Client: The target is an AsnC family transcriptional regulator: MDKFDQRILALLRKNARLSVTAIAREVNLSRSAVSDRIRQLETSGVITGYHAQVASPQKPVKAFLELFYGESRCEEFAEQMRAFPEIKRCSGISGETDMLVYIEADSMERLIEIRAAIEQYPKMQRVKTHMVMKEWAF

The starting minibinder is: GYTLSDEDKEDLYFWLTPAYRNSPKVRKRMIKFLKGQGIDDVEGFIKNAKENPQEFADLMLKFLNQ

Predicted starting complex, target first:
């Protein structure tokens, strides 16, 4: 990956809707050269995808779950968390808490349902729910 | 720690009272928890939640963190 690829990626990180023509002008390449580079970045997996940020008509319920299960089982539990599309991130973390799970659910009922399902996994010792009350973006 | 605003207490009310009313599983868990906290009249506690918003919020956060 060269300097041109890095510049193309930086532009797309800021605005993925930039035209190939606009990118080509910014990086001083032909449109075909930019198109080919973007295709290679996509097929090689450097660009993993494109996503819209969409306002929800309802404010979602957001929470972090702390999971405690004692042994290092992050891979095992991370695979099971794939069953819930509301789970947006799982992180194995240092300290007493073994995994931190971030959830965005359409309702409190759904959040509690997911928590209850996780609580029932074999070898799960404890689940603590922390509601997100306020957020700051940087 | 984080101090709950009036808006935060309202959010907890509007998140948890429909969950209590609409989900038998949530209702059963909430009743068990609240009785364990010494609240024998759980329906009255939910009905009067707006009159005691700090007490409601405190107990609901404990319920969620148990």
């Amino acid at each position: 990956m060269d300097k041109f690829d890095q510049r193309i990626l930086a532009l797309l990180r800021k605005n993925a809707r930039l035209s190939v023509t606009a990118i080509a002008r910014e990086v001083n390449l032909s449109r075909s050269a930019v198109s080919d580079r973007i295709r290679q970045l996509e097929t090689s997996g450097v660009i993993t995808g494109y996503h819209a940020q969409v306002a929800s008509p309802q404010k979602p319920v957001k929470a972090f779950l702390e999971l405690f299960y004692g042994e290092s089982r992050c891979e095992e539990f991370a695979e099971q968390m794939r069953a819930f599309p509301e789970i947006k991130r799982c992180s194995g973390i240092s300290g007493e808490t073994d995994m931190l799970v971030y959830i965005e659910a359409d309702s409190m009922e759904r959040l509690i349902e997911i928590r209850a399902a996780i609580e029932q996994y074999p070898k799960m010792q404890r689940v603590k729910t922390h509601m997100v009350m306020k957020e700051w973006a940087f | 720690g984080y101090t709950l605003s009036d808006e935060d207490k309202e959010d907890l009310y509007f998140w948890l009272t429909p969950a209590y009313r609409n989900s038998p599983k949530v209702r059963k868990r909430m009743i068990k928890f609240l009785k364990g906290q010494g609240i024998d009249d759980v329906e009255g506690f939910i009905k009067n939640a707006k009159e005691n918003p700090q007490e409601f919020a405190d107990l609901m956060l404990k319920f969620l963190n148990q």

Consultant: Every structure and binding effect here comes from computational prediction, not laboratory measurement.

Client: What do methionine in place of the binder's Leu4 and valine in place of Phe63 do to the complex?

Consultant: They greatly weaken it, in the prediction. Leu4, in a loop, rests on target Met133, while Phe63 in helix 4 grazes target Ile112. The variant has no reliable placement, and either swap could be responsible.

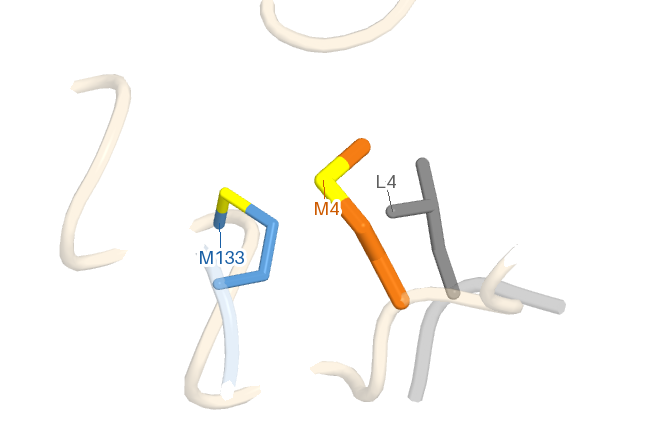
Methionine in place of Leu4 near target Met133, with the old side chain gray, the new orange and the target blue. Only one of the repeated predictions is pictured each time, with dashes for its possible hydrogen bonds; some don't hold up in repeat predictions, and the text doesn't count them.

Client: Is it true that lysine in place of Ala19 and isoleucine in place of Gln66 would leave binding unaffected?

Consultant: No, predicted binding drops sharply, with no dependable pose. Ala19 in helix 1 sits against target Met108 and Glu109, where lysine may not fit. Gln66 bonds to target Arg115 through its backbone, which isoleucine could in principle also do.

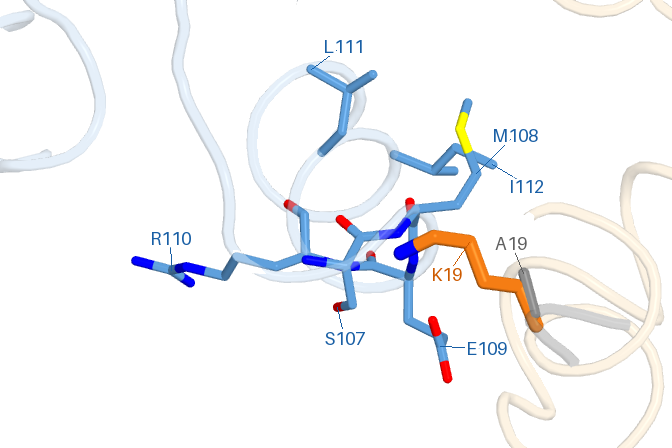
Lysine in place of Ala19, overlaid on the parent's pose near target Met108 and Glu109.

Client: Consider phenylalanine in place of Leu16 and isoleucine in place of Leu64. Do they raise, lower or preserve binding?

Consultant: They raise predicted binding, so this becomes the parent sequence for subsequent swaps. Phe16 keeps leucine's contact with target Met108. Ile64 still touches target Met108, Thr129 and Met131, adding Ile112 and a backbone hydrogen bond to Arg115, though losing the backbone-to-backbone bond with Thr129. Binder Leu61 now reaches target Met131. Fuller hydrophobic packing may explain the gain.

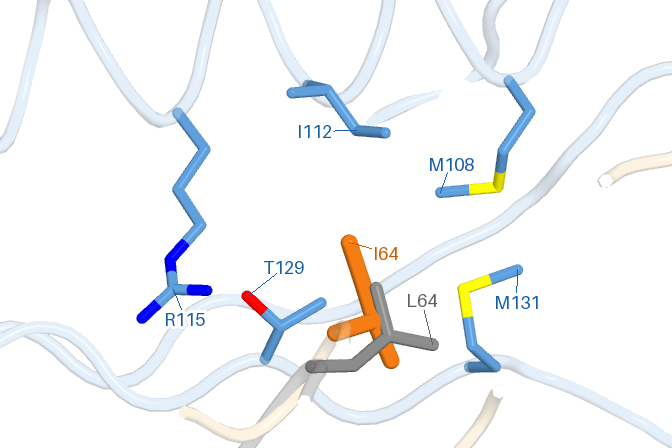
Isoleucine in place of Leu64 among target Met108, Ile112, Arg115, Thr129 and Met131.

Client: Would threonine in place of Asp8 and arginine in place of Leu12 strengthen the grip?

Consultant: No, the modelled grip is far weaker, and the binder's position becomes uncertain. Both original helix 1 residues lean on target Met133, whose greasy side chain probably suits leucine better than charged arginine.

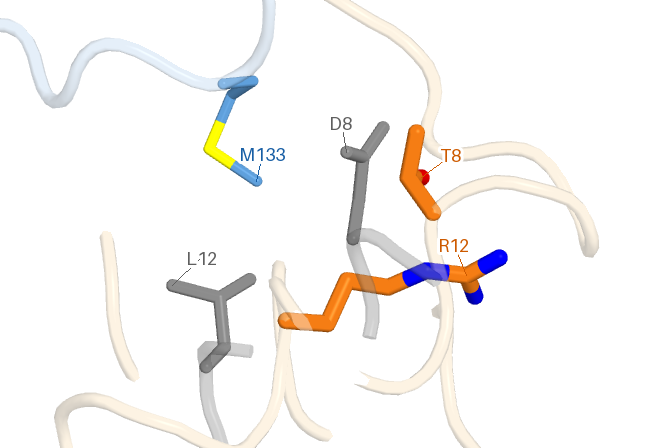
Arginine in place of Leu12 and threonine in place of Asp8, beside target Met133.

Client: What are glycine in place of Ala19 and isoleucine in place of Val26 likely to do?

Consultant: Diminish binding, the prediction says. Gly19 trades packing against target Met108 and Glu109 for a backbone hydrogen bond to Glu109. Ile26 in helix 2 retains valine's contacts with target Glu109 and Ile112. Losing alanine's methyl group may cost both packing and helix stability.

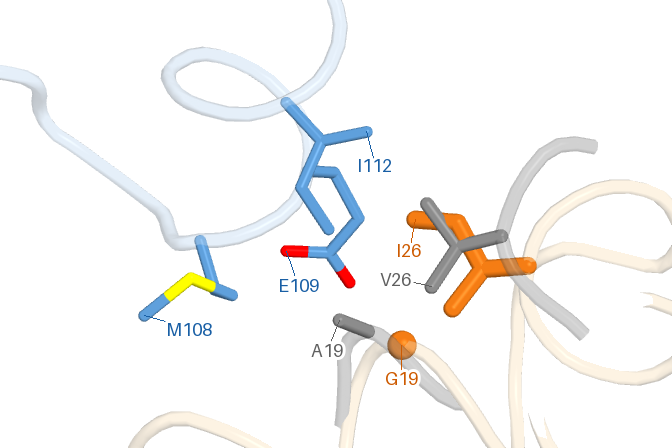
Isoleucine in place of Val26 and glycine in place of Ala19, near target Met108, Glu109 and Ile112.

Client: What's the verdict on methionine in place of Tyr2 and histidine in place of Ala19?

Consultant: Very unfavourable, with much weaker computed binding and no trustworthy pose. Tyr2's loop position lets it cover target Met133 and Lys134. Removing that ring could hurt, as could crowding Ala19's spot with histidine.

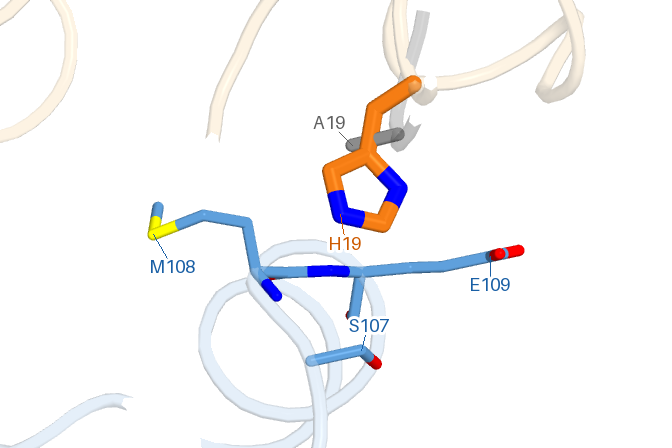
Histidine in place of Ala19 beside target Ser107, Met108 and Glu109.

Client: What do methionine in place of Asp8 and phenylalanine in place of Arg29 do to the complex's strength?

Consultant: They are predicted to weaken it. Met8 adds target Lys134 to its Met133 contact, but binder Leu4 loses hold of Met133. Phe29 removes a positive charge near target Arg115, yet only brushes Ile112. Apparently these benefits don't cover the costs.

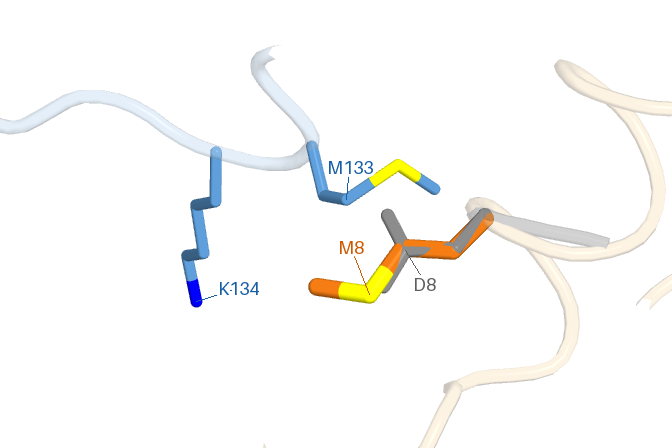
Methionine in place of Asp8 near target Met133 and Lys134.

Client: Is it true that proline in place of Ile64 would leave binding unaffected?

Consultant: No, expected binding falls steeply. Ile64 supplies hydrophobic packing and backbone bonds to target Arg115 and Thr129, whereas the variant finds no convincing pose. Proline's rigid ring and missing amide hydrogen probably distort this end of helix 4.

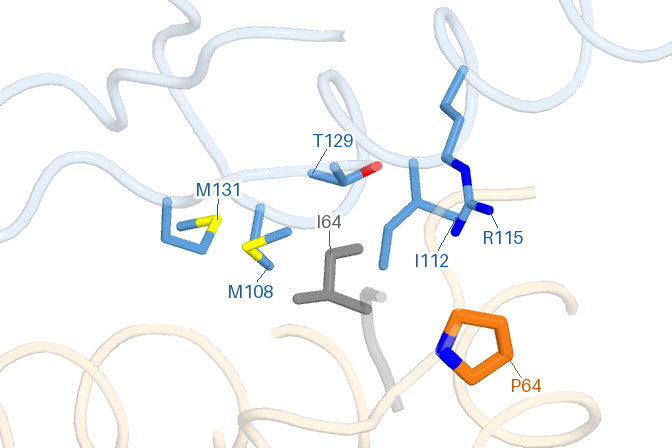
Proline in place of Ile64, overlaid on the parent's pose near target Ile112, Arg115 and Thr129.

Client: Consider arginine in place of Trp15 and leucine in place of Ile64. Is binding raised, lowered or preserved?

Consultant: Roughly preserved in the prediction, and the parent sequence stays. Trp15 lies across target Val61, Met108, Met131 and Met133. Arginine keeps the first two and bonds to the backbone of target Lys59 and Pro60, despite Lys59's like charge. Leu64 loses target Ile112, but binder Phe63 picks it up, and binder Arg29 pairs with target Glu119. These exchanges may cancel out.

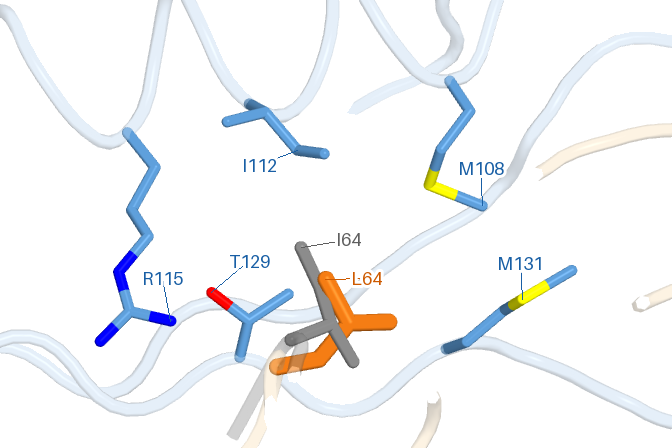
Leucine in place of Ile64 among target Met108, Ile112, Thr129 and Met131.

Client: Would tyrosine in place of both Trp15 and Pro18 strengthen the grip?

Consultant: No, the computed grip weakens. Tyr15 loses target Met133, and Tyr18, like proline, hardly meets target Glu109. Binder Leu12 and Phe16 gain target Met131, but Ala19 slips off target Glu109, perhaps reflecting a shift in helix 1.

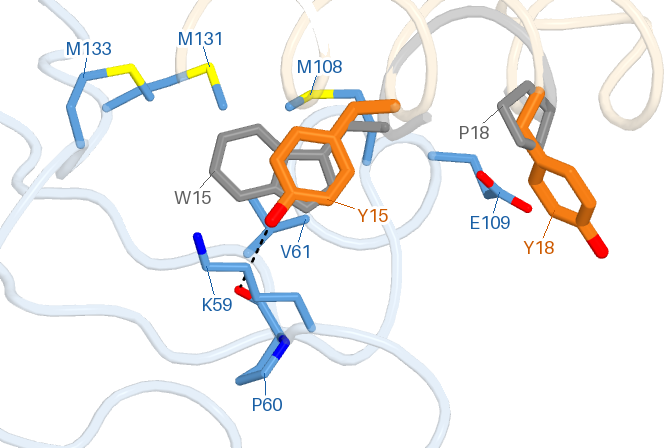
Tyrosine in place of Trp15 and Pro18, near target Val61, Met108, Glu109, Met131 and Met133.

Client: What are phenylalanine in place of Tyr20 and leucine in place of Ile64 likely to do?

Consultant: Likely nothing to predicted binding, so neither is kept. Neither ring at position 20 touches the target consistently. Leu64 gives up target Met108 and the bond to Thr129 but still nestles against Ile112, Thr129 and Met131, suggesting either aliphatic side chain serves.

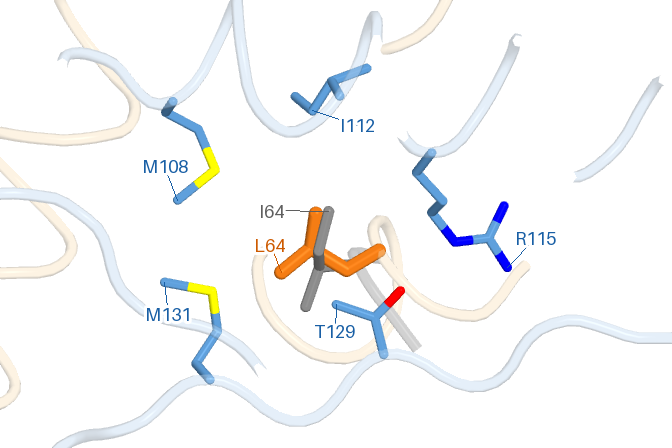
Leucine in place of Ile64 beside target Ile112, Arg115, Thr129 and Met131.

Client: What's the verdict on tyrosine in place of Trp15 alone?

Consultant: Neutral: modelled binding is about unchanged, and Trp15 stays. Tyrosine loses target Met133 but keeps Val61, Met108 and Met131 and bonds to Pro60's backbone. Binder Leu12 and Phe16 again reach target Met131. This implicates Tyr18 in the double tyrosine variant's decline.

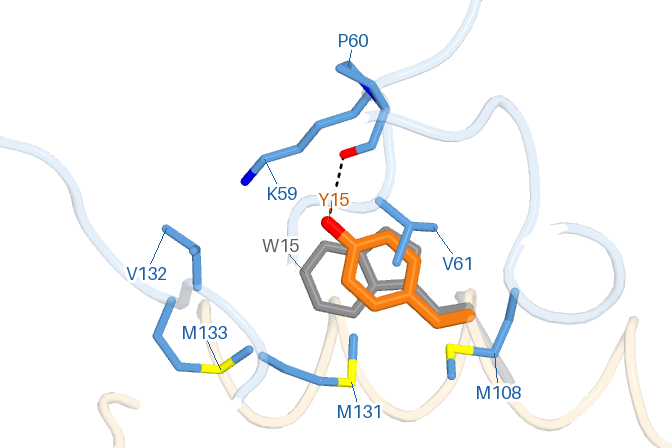
Tyrosine in place of Trp15 near target Pro60, Val61, Met108 and Met131.

Client: What does aspartate in place of Asn65 do to the complex?

Consultant: It strengthens the predicted complex and joins the parent sequence. Asn65 in helix 4 only skims the target. Aspartate forms a salt bridge with target Arg115, packs against Lys128 and Thr129, and hydrogen-bonds to Thr129's side chain and backbone. A negative charge of nearly the same size seems well suited to this basic patch.

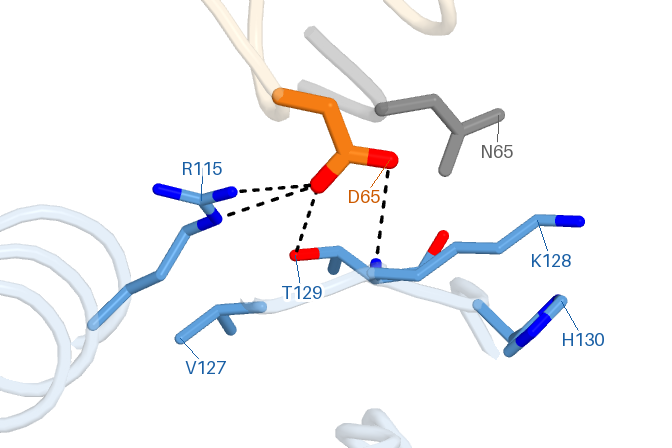
Aspartate in place of Asn65 among target Arg115, Lys128 and Thr129.

Client: Is it true that phenylalanine in place of Val26 would leave binding unaffected?

Consultant: No, computed binding drops. The ring keeps target Glu109 and Ile112 and adds Met108, but binder Ala19 loses its own Met108 contact. The extra bulk may push that neighbour aside.

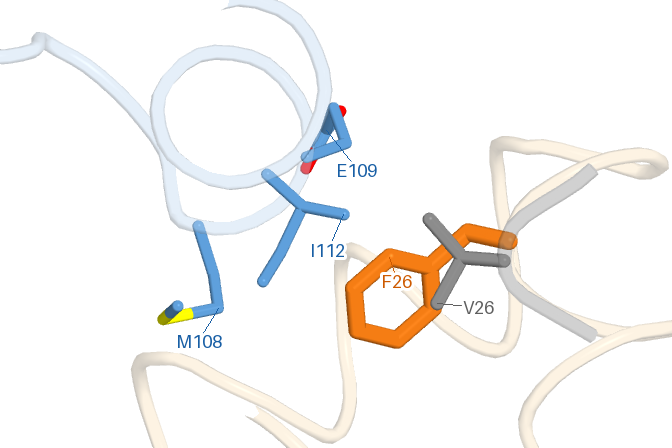
Phenylalanine in place of Val26 near target Met108, Glu109 and Ile112.

Client: Consider phenylalanine in place of Asp8 and histidine in place of Ile64. Do they raise, lower or preserve binding?

Consultant: They lower predicted binding greatly, leaving no credible pose. Polar histidine may fit poorly where Ile64 meets target Met108 and Ile112, and phenylalanine may crowd target Met133. The effects can't be separated.

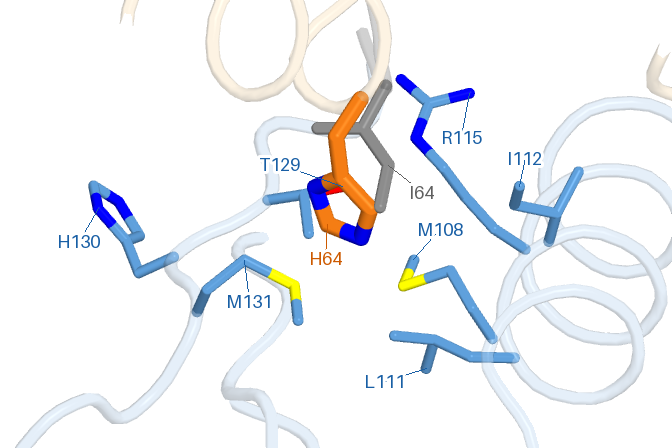
Histidine in place of Ile64, overlaid on the parent's pose near target Met108, Ile112 and Thr129.

Client: Would tyrosine in place of Asp8 and lysine in place of Ala19 strengthen the grip?

Consultant: No, the expected grip is much weaker, and the placement unreliable. Both swaps enlarge small residues lying against the target, Asp8 at Met133 and Ala19 at Met108 and Glu109, so crowding is plausible.

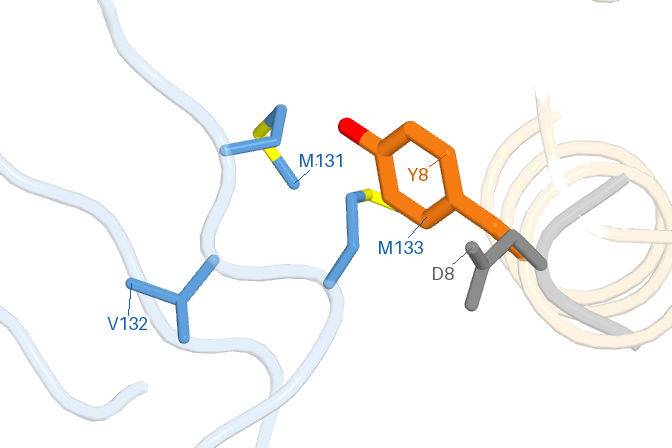
Tyrosine in place of Asp8, overlaid on the parent's pose near target Met131, Val132 and Met133.

Client: What's tyrosine in place of Ser23 likely to do?

Consultant: Diminish predicted binding severely. The loop serine scarcely reaches target Glu109, while tyrosine packs against it and hydrogen-bonds to it. Binder Ala19 loses that same partner, but the contacts don't explain so large a fall.

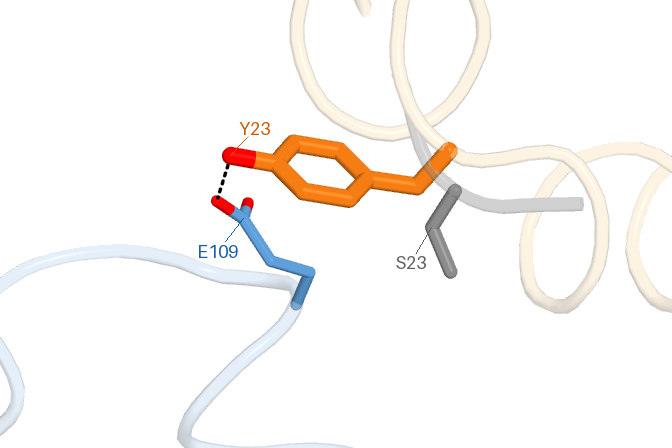
Tyrosine in place of Ser23 beside target Glu109.

Client: What's the verdict on methionine in place of Asp11 and alanine in place of Pro18?

Consultant: Favourable: modelled binding improves, and both are kept. Met11 gives up aspartate's salt bridge with target Lys59 and only grazes Lys59 and Met133. Ala18, like proline, makes little contact with target Glu109. The contacts offer no explanation; alanine may steady helix 1, but neither swap appears alone.

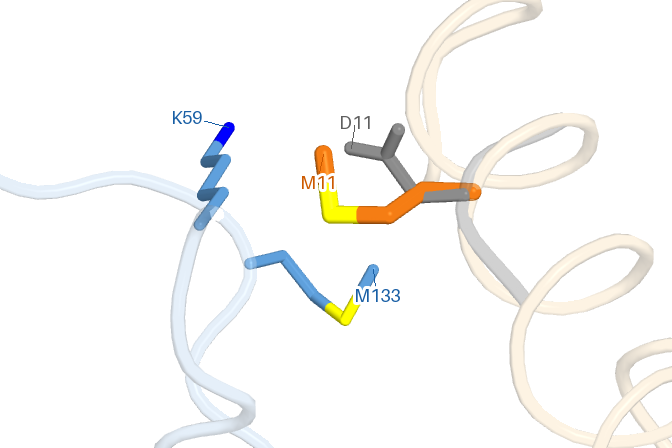
Methionine in place of Asp11 near target Lys59 and Met133.

Client: Which design comes out best overall?

Consultant: That last variant, carrying Met11, Phe16, Ala18, Ile64 and Asp65. It is predicted to be far better than the start, with a confidently modelled interface: GYTLSDEDKEMLYFWFTAAYRNSPKVRKRMIKFLKGQGIDDVEGFIKNAKENPQEFADLMLKFIDQ

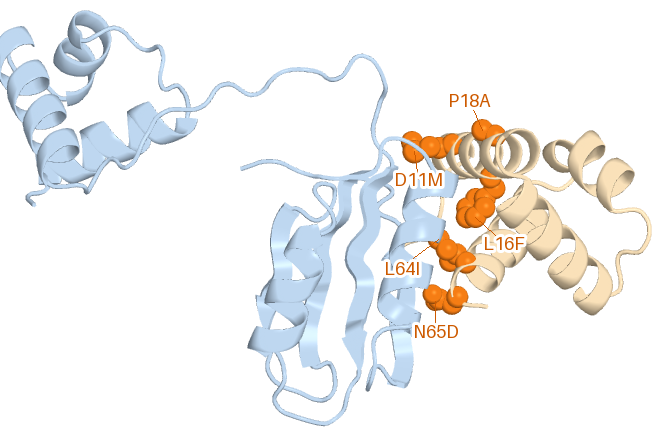
The final complex, target pale blue and binder pale orange, with side chains that differ from the start as orange spheres.

Client: So what does this target want from a binder?

Consultant: The predictions favour hydrophobic coverage of its methionines beside one charged anchor. Binder Tyr2, Leu4, Asp8 and Leu12 surround target Met133. Tryptophan or tyrosine at 15 spans target Val61, Met108 and Met131, supported by binder Phe16 and Leu61. Isoleucine or leucine suits position 64, and aspartate at 65, the only gain traced to a single swap, engages target Arg115 and Thr129.

They also favour compact residues facing target Glu109: alanine at 19, serine at 23 and valine at 26. Avoid aromatic rings at 23 and 26, proline at 64 and probably tyrosine at 18. Replacing Asp8 or Ala19, or putting arginine at 12 or histidine at 64, also looks risky, though that evidence comes only from paired swaps.